The target is a DUF3509 domain-containing protein from Pseudomonas.

Target sequence: MSLDPAADSTHLDYALDTMFGRNTTSVSCEFDVKRLDDGRPPWFTLHVRPPLPKDLHKAQLVVFNAEGRRISGIVRRAKRLADDSLQLDVEPD

Starting antibody Fv, numbered sequentially along each chain: VH: EVQLVESGGDLVKPGGSLKLSCAASGFTFSKSWMSWVRQTPDKRLEWVATIDDLSVHIYYPDSVKGRFTISRDNAKNTLYLQMSSLKSEDSAMYYCARIFLSAAPYFEYWGQGTLVTVSA VL: DIVMTQSPSSLTVTAGEKVTMSCTSSQSVLRKYNGKIPLTWYQQKPGQPPKVLIYWASTRQSGVPDRFTGSGSGTDFTLTISSVQAEDLAVYYCQNVIGDIVTFGGGTKLELK

The two are predicted to dock like this:
């Protein structure tokens, strides 16, 4: 029996635009989600832990589960952290 | 100042193999998508292969899929095309091309080409 | 199978004349998610690799004279040269990207009388 995709806290879809159009990738990876506290509501910060998909740092769009719902948003900043994790700052649609 | 220099073109018999190289300079090769495009003797242009900067996304038309392999060595700033099971219709000038970084669907810079002739 | 058909295959004109050439795709050239049209025009002069003139169907590449105009949508596209100059002698190619396939047209050769 499949779990409800909206409830899967490790499910991450991301997309990037290429010469061939939008490329969308679905992965299962370890990440935490929190609201960005720097005065730019309503953004989210995703903290994604290794192992990372090779091209996740290039993502332009992400879809993930948070706050009991599925959120789609634009990646405004991606930062590789000292522990090899990746921070994505996301402006939701 | 962008330079793309192809080499390795040769005369080969049908069924043969050949590996082409493209030496790149004047830009950040490791962040660029790269392609091979060929021009046949009748001057038609044919796209041959595309590889992204990380070798994660690789694309071929059906005419070469399974016979040609695009690859890259980012430490050496070099693009490759391994060709096998060569046919007479593979005879062409082979160009190395850089795709514009903003994901525009066109080939911004082209090398001088290397000639491949497949003949019995 | 994606086919790009260019017409005419060749043109002979006098300098200063207006030239129109066409490119027809067997499938619509539209990226619905962003509304952009991945249709590119190239100019290839003898002994040189192709050079981009127009991208996204109608956007002129930096440094391309404004006498070159790209237009069209869907499956039918046109390159217009409003007043042909001697340096415009070349073969002109259109190119699309549909799905994960790049396709070129067969070319239009422009000659001057």
């Amino acid at each position: 029996m499949s779990l409800d995709p909206a409830a899967d806290s490790t499910h991450l879809d991301y997309a990037l635009d290429t010469m061939f159009g939008r490329n969308t990738t679905s992965v299962s990876c370890e990440f935490d989600v929190k609201r960005l506290d720097d005065g730019r509501p309503p953004w989210f910060t995703l903290h994604v832990r290794p192992p990372l998909p090779k091209d996740l740092h290039k993502a332009q769009l992400v879809v993930f589960n948070a706050e009991g719902r599925r959120i789609s948003g634009i990646v405004r900043r991606a930062k590789r952290l000292a522990d090899d994790s990746l921070q994505l700052d996301v402006e939701p649609d | 100042e962008v330079q793309l220099v192809e080499s390795g073109g040769d005369l080969v018999k049908p069924g043969g193999s050949l590996k082409l190289s493209c030496a790149a300079s004047g830009f950040t090769f490791s962040k660029s998508w790269m392609s091979w495009v060929r021009q046949t003797p009748d001057k038609r242009l044919e796209w041959v292969a595309t590889i992204d900067d990380l070798s994660v996304h690789i694309y071929y038309p059906d005419s070469v899929k399974g016979r040609f392999t695009i690859s890259r060595d980012n430490a050496k700033n070099t693009l490759y095309l391994q060709m096998s099971s060569l046919k007479s219709e593979d005879s062409a000038m082979y160009y190395c091309a850089r795709i514009f970084l903003s994901a525009a669907p066109y080939f911004e810079y082209w090398g001088q080409g290397t000639l491949v002739t497949v003949s019995a | 199978d994606i086919v790009m058909t260019q017409s005419p295959s060749s043109l002979t004109v006098t300098a200063g004349e207006k030239v129109t050439m066409s490119c027809t795709s067997s499938q619509s050239v539209l990226r619905k998610y962003n509304g952009k049209i991945p249709l590119t025009w190239y100019q290839q002069k003898p002994g040189q690799p192709p050079k981009v003139l127009i991208y996204w169907a109608s956007t002129r590449q930096s440094g391309v004279p404004d006498r070159f105009t790209g237009s069209g949508s869907g499956t039918d596209f046109t390159l217009t040269i409003s007043s042909v100059q001697a340096e415009d002698l070349a073969v002109y190619y259109c190119q699309n990207v549909i799905g994960d396939i790049v396709t070129f047209g067969g070319g239009t050769k422009l000659e001057l009388k």

All structures here are models, so every effect on binding is a prediction rather than a measurement.

## Variant 1

Grafting heavy V56->Y, heavy P105->T and light R31->H onto the starting design greatly loosens its predicted grip. The variant has no reliable binding pose, so only the original contacts can guide us. Heavy V56 lies against target K54, and heavy P105 grazes target M19. Light R31 hydrogen-bonds to the backbone of target M19 and packs against F20 and G21. Histidine may be too short for that bond, although any of the three substitutions could be responsible.

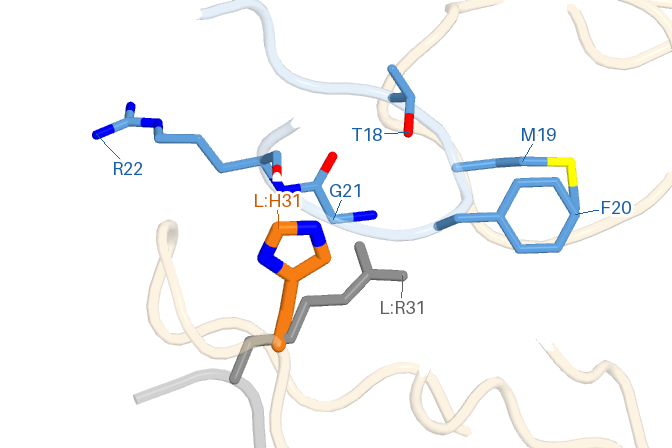
Light R31->H overlaid on the earlier pose near target M19, F20 and G21, with the old side chain gray, the new one orange and target residues blue. Dashes in these pictures mark polar contacts in a single prediction; the text counts only contacts that most of the models share.

## Variant 2

With heavy D53->N and light Y33->L, the binder is predicted to hold the target far less firmly. No dependable pose emerges. Heavy D53 forms a salt bridge with target K58, which neutral asparagine cannot preserve. Light Y33 covers target D17, G21 and R22 with a flat ring that branched leucine imitates poorly. Either loss could matter.

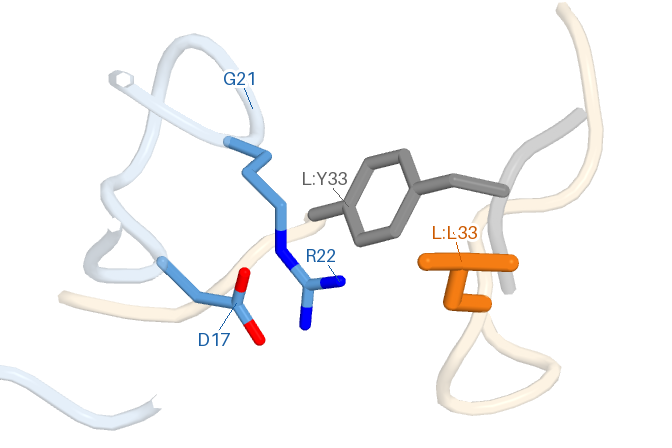
Light Y33->L overlaid on the earlier pose near target D17, G21 and R22.

## Variant 3

With heavy P105->L and light D100->M, computed binding comes out much weaker than for the starting design. The variant cannot be placed with confidence. Heavy P105 only brushes target M19, and light D100 only brushes target F20, so lost contacts explain little. Proline restricts the backbone, and replacing it may alter the shape of CDR-H3.

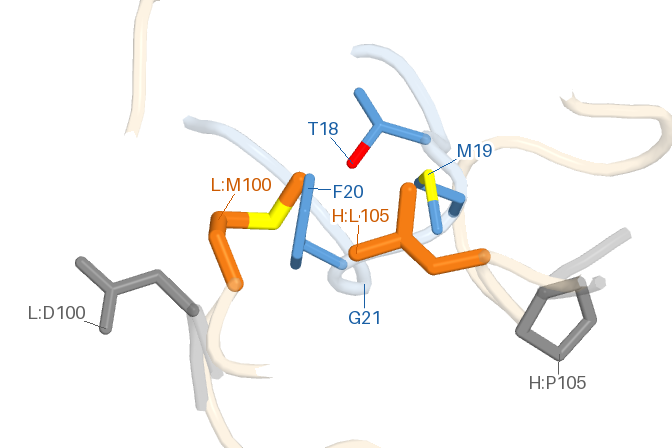
Heavy P105->L and light D100->M overlaid on the earlier pose near target M19 and F20.

## Variant 4

There is reason to expect that heavy Y59->V and heavy I99->W make binding much weaker. Again the pose is uncertain. Heavy Y59 rests against target F20, and heavy I99 against target M19. Valine may leave a gap beside the first, while bulky tryptophan may crowd the second.

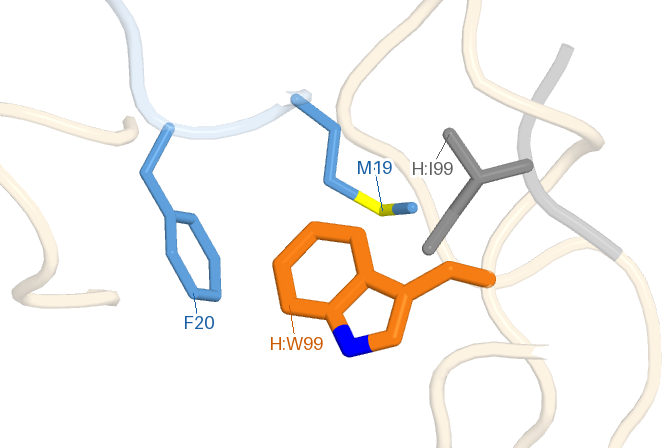
Heavy I99->W beside target M19 and F20.

## Variant 5

Following heavy P105->T and light V97->L, the modelled complex shows severely impaired binding. It settles into no convincing arrangement. Light V97, in CDR-L3, is one of several residues surrounding target F20, and leucine may not fit the same space. However, the variant also lacks the proline beside target M19, as do variants 1 and 3.

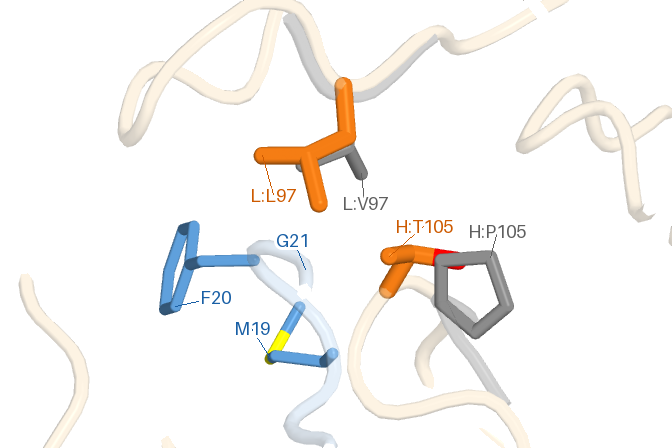
Light V97->L and heavy P105->T overlaid on the earlier pose near target M19 and F20.

## Variant 6

Grafting heavy T50->F and heavy L54->Q onto the starting design sharply weakens its predicted hold. The model offers no trustworthy pose. Heavy T50 lines the pocket for target F20, where an added ring could compete for room. Heavy L54 packs against target K54 and D55, and polar glutamine may suit their carbon portions less well.

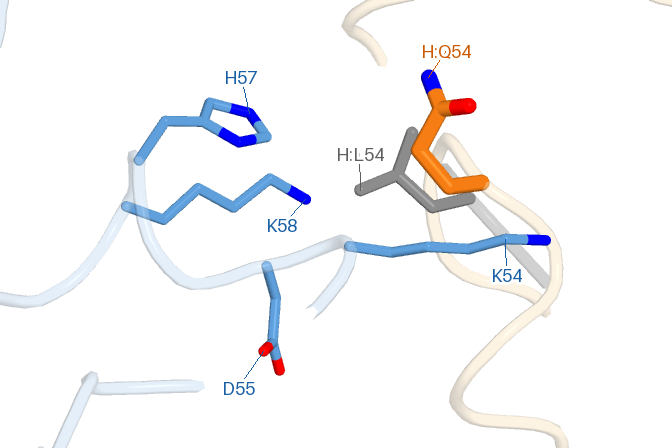
Heavy L54->Q beside target K54, D55 and K58.

## Variant 7

With heavy A103->S, light Y33->D and light I101->T, the binder is expected to hold the target less firmly. Heavy A103 packs against target D17 and T18, whereas serine makes no lasting contact. Light D33 keeps contact with target R22 and hydrogen-bonds to its backbone, but gives up packing on D17 and G21 and brings a negative charge close to D17. Light 101 skims target F20 either way.

Elsewhere, heavy T50 gains contact with target M19, and light R31 loses contact with F20. Reduced packing and charge repulsion plausibly outweigh the additions. The starting design remains the best design so far.

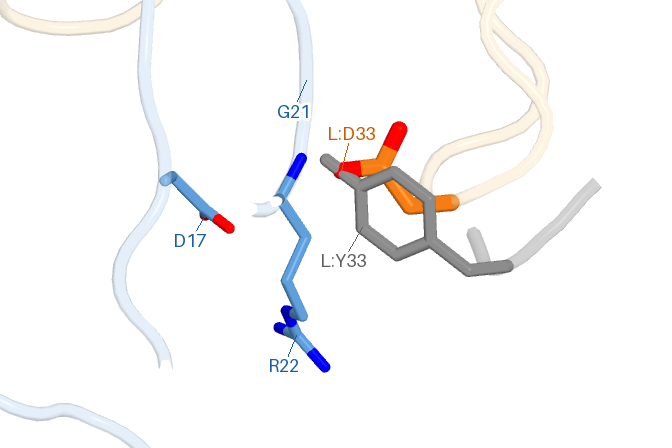
Light Y33->D beside target D17, G21 and R22.

## Variant 8

With heavy Y59->R and heavy A104->S, predicted binding comes out stronger than for the starting design. Heavy R59 packs against target F20 as the tyrosine does, showing that a long, charged side chain can take the place of this ring. Heavy S104, like the alanine, only grazes target M19.

Heavy H57 trades its hydrogen bond to target N23 for packing, and light R31 and V102 lose contact with target F20. These shifts do not account for the gain. Both substitutions are carried forward in the new best design so far.

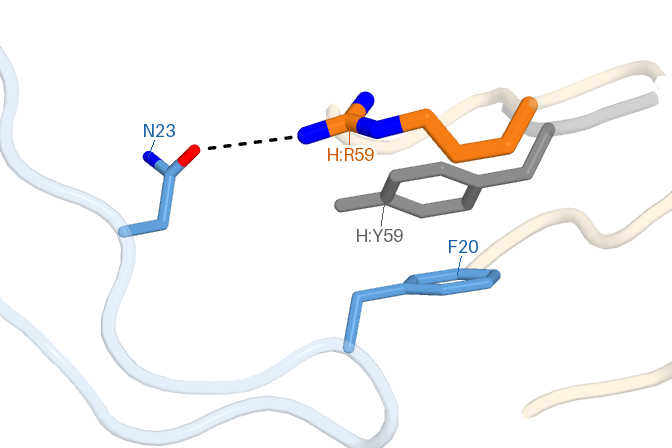
Heavy Y59->R beside target F20 and N23.

## Variant 9

There is reason to expect that heavy A103->N and light R31->L make binding far weaker than in variant 8. Heavy N103 preserves the packing against target D17 and T18, and light V102 regains target F20. Light L31, however, loses the hydrogen bond to the backbone of target M19 and scarcely reaches G21. A leucine side chain cannot donate a hydrogen bond, so this is the likelier cause, though it is not tested alone.

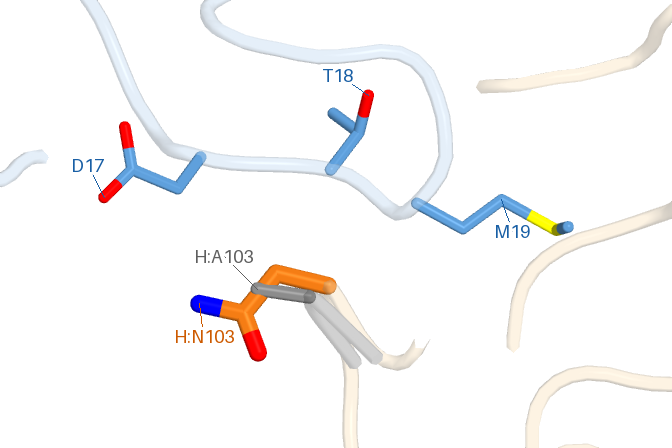
Heavy A103->N beside target D17, T18 and M19.

## Variant 10

Following heavy T50->S, heavy L54->Y and heavy H57->K, predicted binding is greatly impaired relative to variant 8. No reliable pose remains. In variant 8, heavy T50 touches target M19 and F20, heavy L54 touches target D55, and heavy H57 packs against target N23 while hydrogen-bonding to D55. Lysine could in principle pair with that aspartate, but it is more flexible than histidine, and the accompanying changes in size may further disturb the fit of CDR-H2.

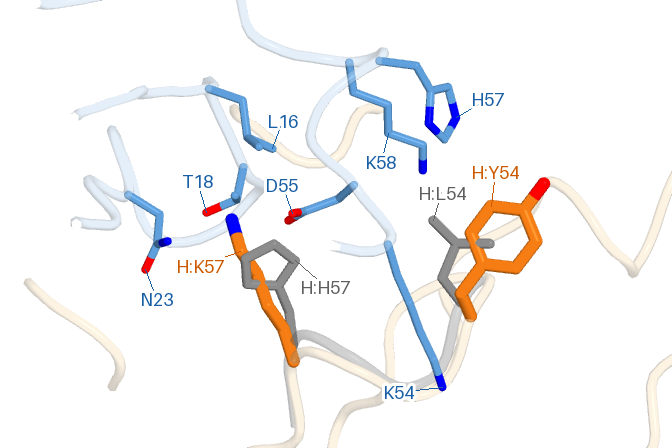
Heavy H57->K and L54->Y overlaid on the earlier pose near target N23, K54 and D55.

## Variant 11

Grafting heavy L54->Q and light Y33->K onto the best design so far greatly loosens its computed grip. The binding geometry becomes uncertain. Heavy L54 packs against target D55, and light Y33 against target D17, G21 and R22. Lysine might attract D17, but it could also repel R22 and lacks tyrosine's broad face. The glutamine also appears in variant 6, so it may contribute.

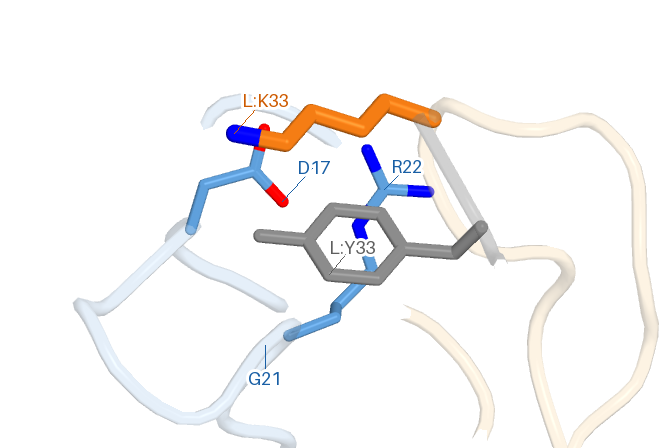
Light Y33->K beside target D17, G21 and R22.

## Variant 12

With heavy S102->R and light Y33->S, the binder is predicted to hold the target much less firmly than variant 8 does. No convincing pose is found. Heavy S102 makes a backbone-to-backbone hydrogen bond with target M19. Such a bond needs no particular side chain, but a large one might prevent the close approach. Serine at light 33 is probably too small to span target D17, G21 and R22.

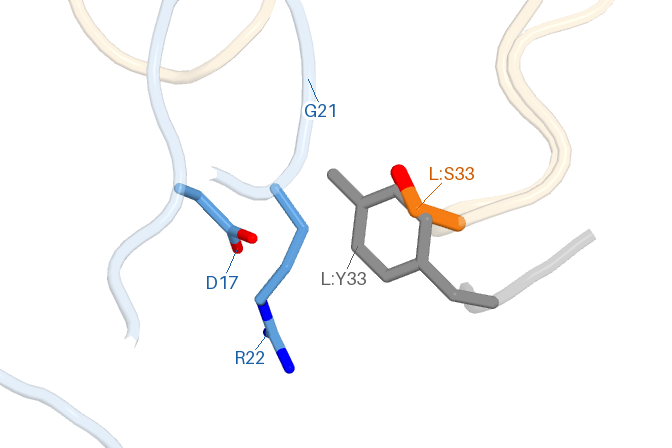
Light Y33->S beside target D17, G21 and R22.

## Variant 13

With heavy F100->P, light D100->N and light I101->L, computed binding comes out stronger than for variant 8. Heavy 100 has no persistent target contact before or after, and both light positions continue merely to brush target F20.

The changes appear nearby in CDR-H3. Heavy P105 now packs against target M19, while heavy S102 loses its backbone bond to M19, heavy F107 loses M19, and heavy A103 loses target D17. The contacts do not explain the improvement, although the new proline may favor a useful loop shape. All three substitutions join the best design so far.

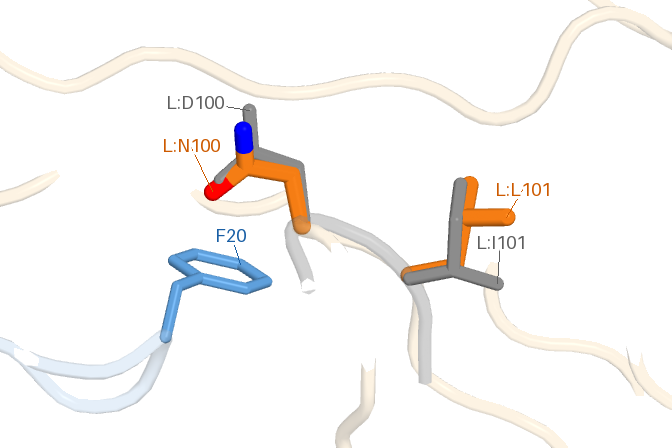
Light D100->N and I101->L beside target F20.

## Variant 14

There is reason to expect that heavy W33->R, heavy I99->V and light V97->I make binding far weaker than in variant 13. The variant has no dependable pose. Heavy W33, in CDR-H1, spans target T18, M19 and F20, while heavy I99 meets M19 and light V97 meets F20. Exchanging the large ring for a charged chain is the most drastic change, but even one carbon more or less can matter in a snug pocket.

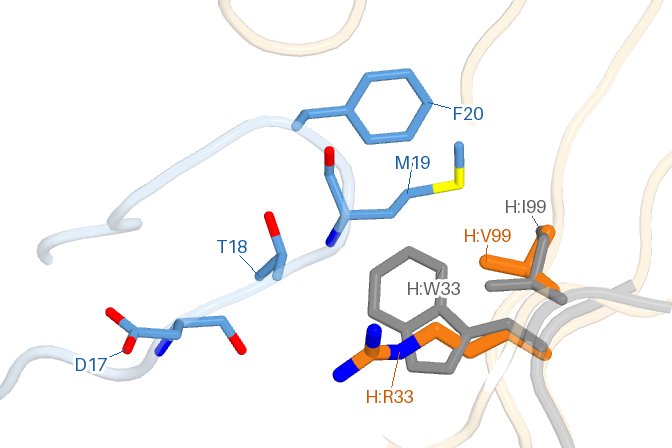
Heavy W33->R and I99->V overlaid on the earlier pose near target T18, M19 and F20.

## Variant 15

Following heavy A103->F and heavy P105->F, the modelled complex shows weaker binding than variant 13. Heavy F103 packs against target D17, where alanine only skims T18 and M19. Heavy F105 just grazes target M19, losing the proline's closer contact. Light Y33 gains hydrogen bonds to target D17 and the backbone of R22, yet these evidently do not compensate. Losing the proline's packing or rigidity may be the cost.

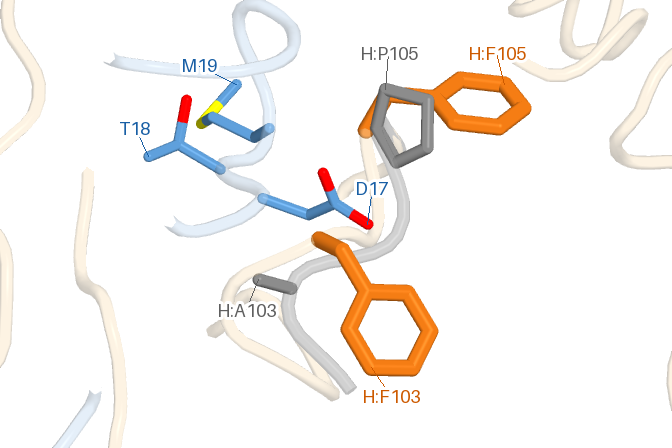
Heavy A103->F and P105->F beside target D17, T18 and M19.

## Variant 16

Grafting heavy R59->K and light Y33->L onto the best design so far sharply reduces its predicted grip. Heavy K59 retains the packing against target F20, and light V97 gains contact with target M19. Light L33 keeps target D17 but loses G21 and R22. That smaller footprint is the more apparent cause and agrees with variant 2, although a cost from the lysine cannot be excluded.

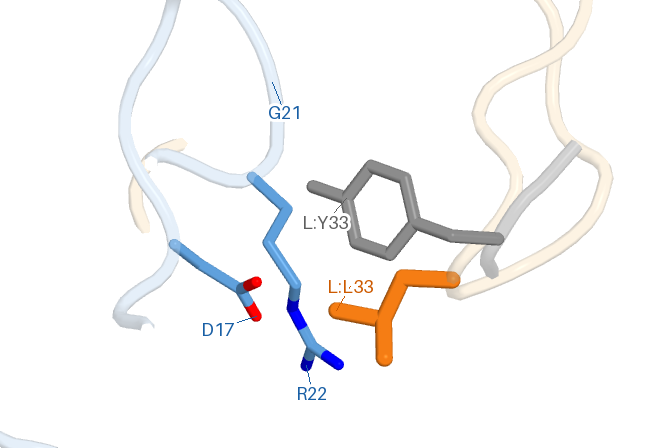
Light Y33->L beside target D17, G21 and R22.

## Variant 17

With heavy L101->D and heavy A103->E, the binder is expected to hold the target more firmly than variant 13 does. Neither residue at heavy 101 makes a steady target contact. Where alanine only brushes target T18 and M19, heavy E103 packs against target D17 and hydrogen-bonds to Q60. Heavy S102 recovers its backbone bond to target M19, and heavy F107 packs against M19 again as heavy P105 draws back.

Glutamate brings a like charge near target D17, but the new and restored contacts may outweigh that repulsion. The serine, asparagine and phenylalanine tried here make no bond to Q60, suggesting that both reach and polarity help. The pair is carried forward in the best design so far.

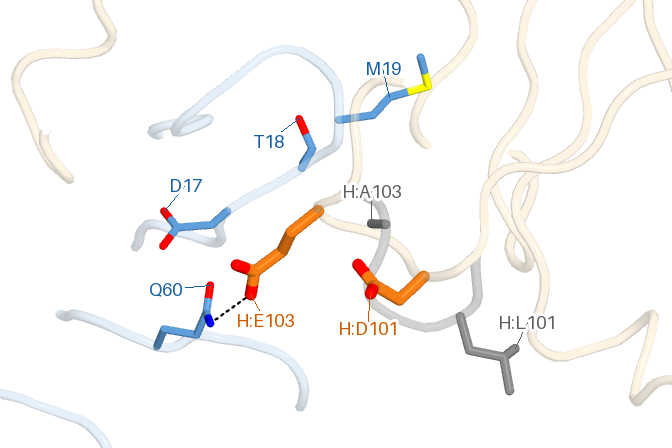
Heavy A103->E and L101->D near target D17, M19 and Q60.

## Variant 18

With heavy V56->S, heavy F107->T and light Y33->F, predicted binding comes out weaker than for variant 17. Heavy S56 still touches target K54, and light F33 keeps the tyrosine's packing against target D17, G21 and R22. Heavy T107, however, no longer holds target M19. Losing this hydrophobic contact is the simplest explanation, though the other substitutions may contribute.

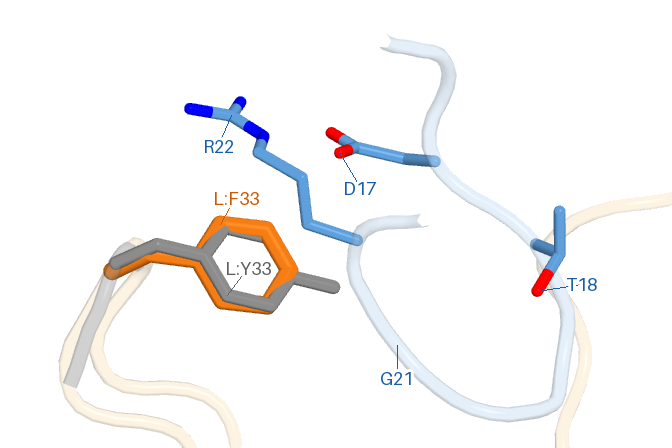
Light Y33->F beside target D17, G21 and R22.

## The final design

Variant 17 is the best overall, with a confidently modelled interface and much stronger predicted binding than the starting design. It carries heavy Y59->R, F100->P, L101->D, A103->E and A104->S, with light D100->N and I101->L.

Final sequence: VH: EVQLVESGGDLVKPGGSLKLSCAASGFTFSKSWMSWVRQTPDKRLEWVATIDDLSVHIRYPDSVKGRFTISRDNAKNTLYLQMSSLKSEDSAMYYCARIPDSESPYFEYWGQGTLVTVSA VL: DIVMTQSPSSLTVTAGEKVTMSCTSSQSVLRKYNGKIPLTWYQQKPGQPPKVLIYWASTRQSGVPDRFTGSGSGTDFTLTISSVQAEDLAVYYCQNVIGNLVTFGGGTKLELK

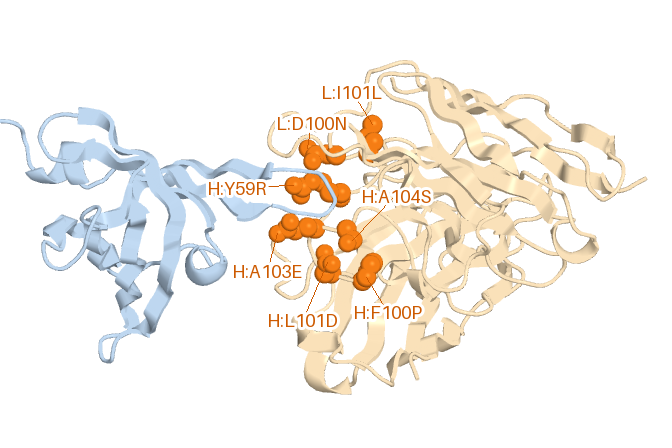
The final complex, with the target pale blue, the binder pale orange and side chains that differ from the start as orange spheres.

## What this target wants from a binder

The predictions favor a close, largely hydrophobic fit around target M19 and F20. Heavy W33 covers both, heavy I99 and F107 meet M19, and heavy W47, T50 and R59 join light V97 around F20. Light R31 and the backbone of heavy S102 secure the M19 backbone with hydrogen bonds.

Around this center, the models favor an aromatic ring at light 33 across target D17, G21 and R22, and glutamate at heavy 103 reaching target Q60. In CDR-H2, they favor retaining acidic heavy D53 opposite target K58, heavy H57 bonded to target D55, and nonpolar heavy L54 and V56 against the target's K54 to K58 stretch.

The predictions argue against resizing the core side chains, removing light R31 or the ring at light 33, and replacing heavy P105. The gains instead come from heavy 59 and the margins of the two CDR3 loops. Because every variant combines substitutions, these preferences for individual positions remain inferences.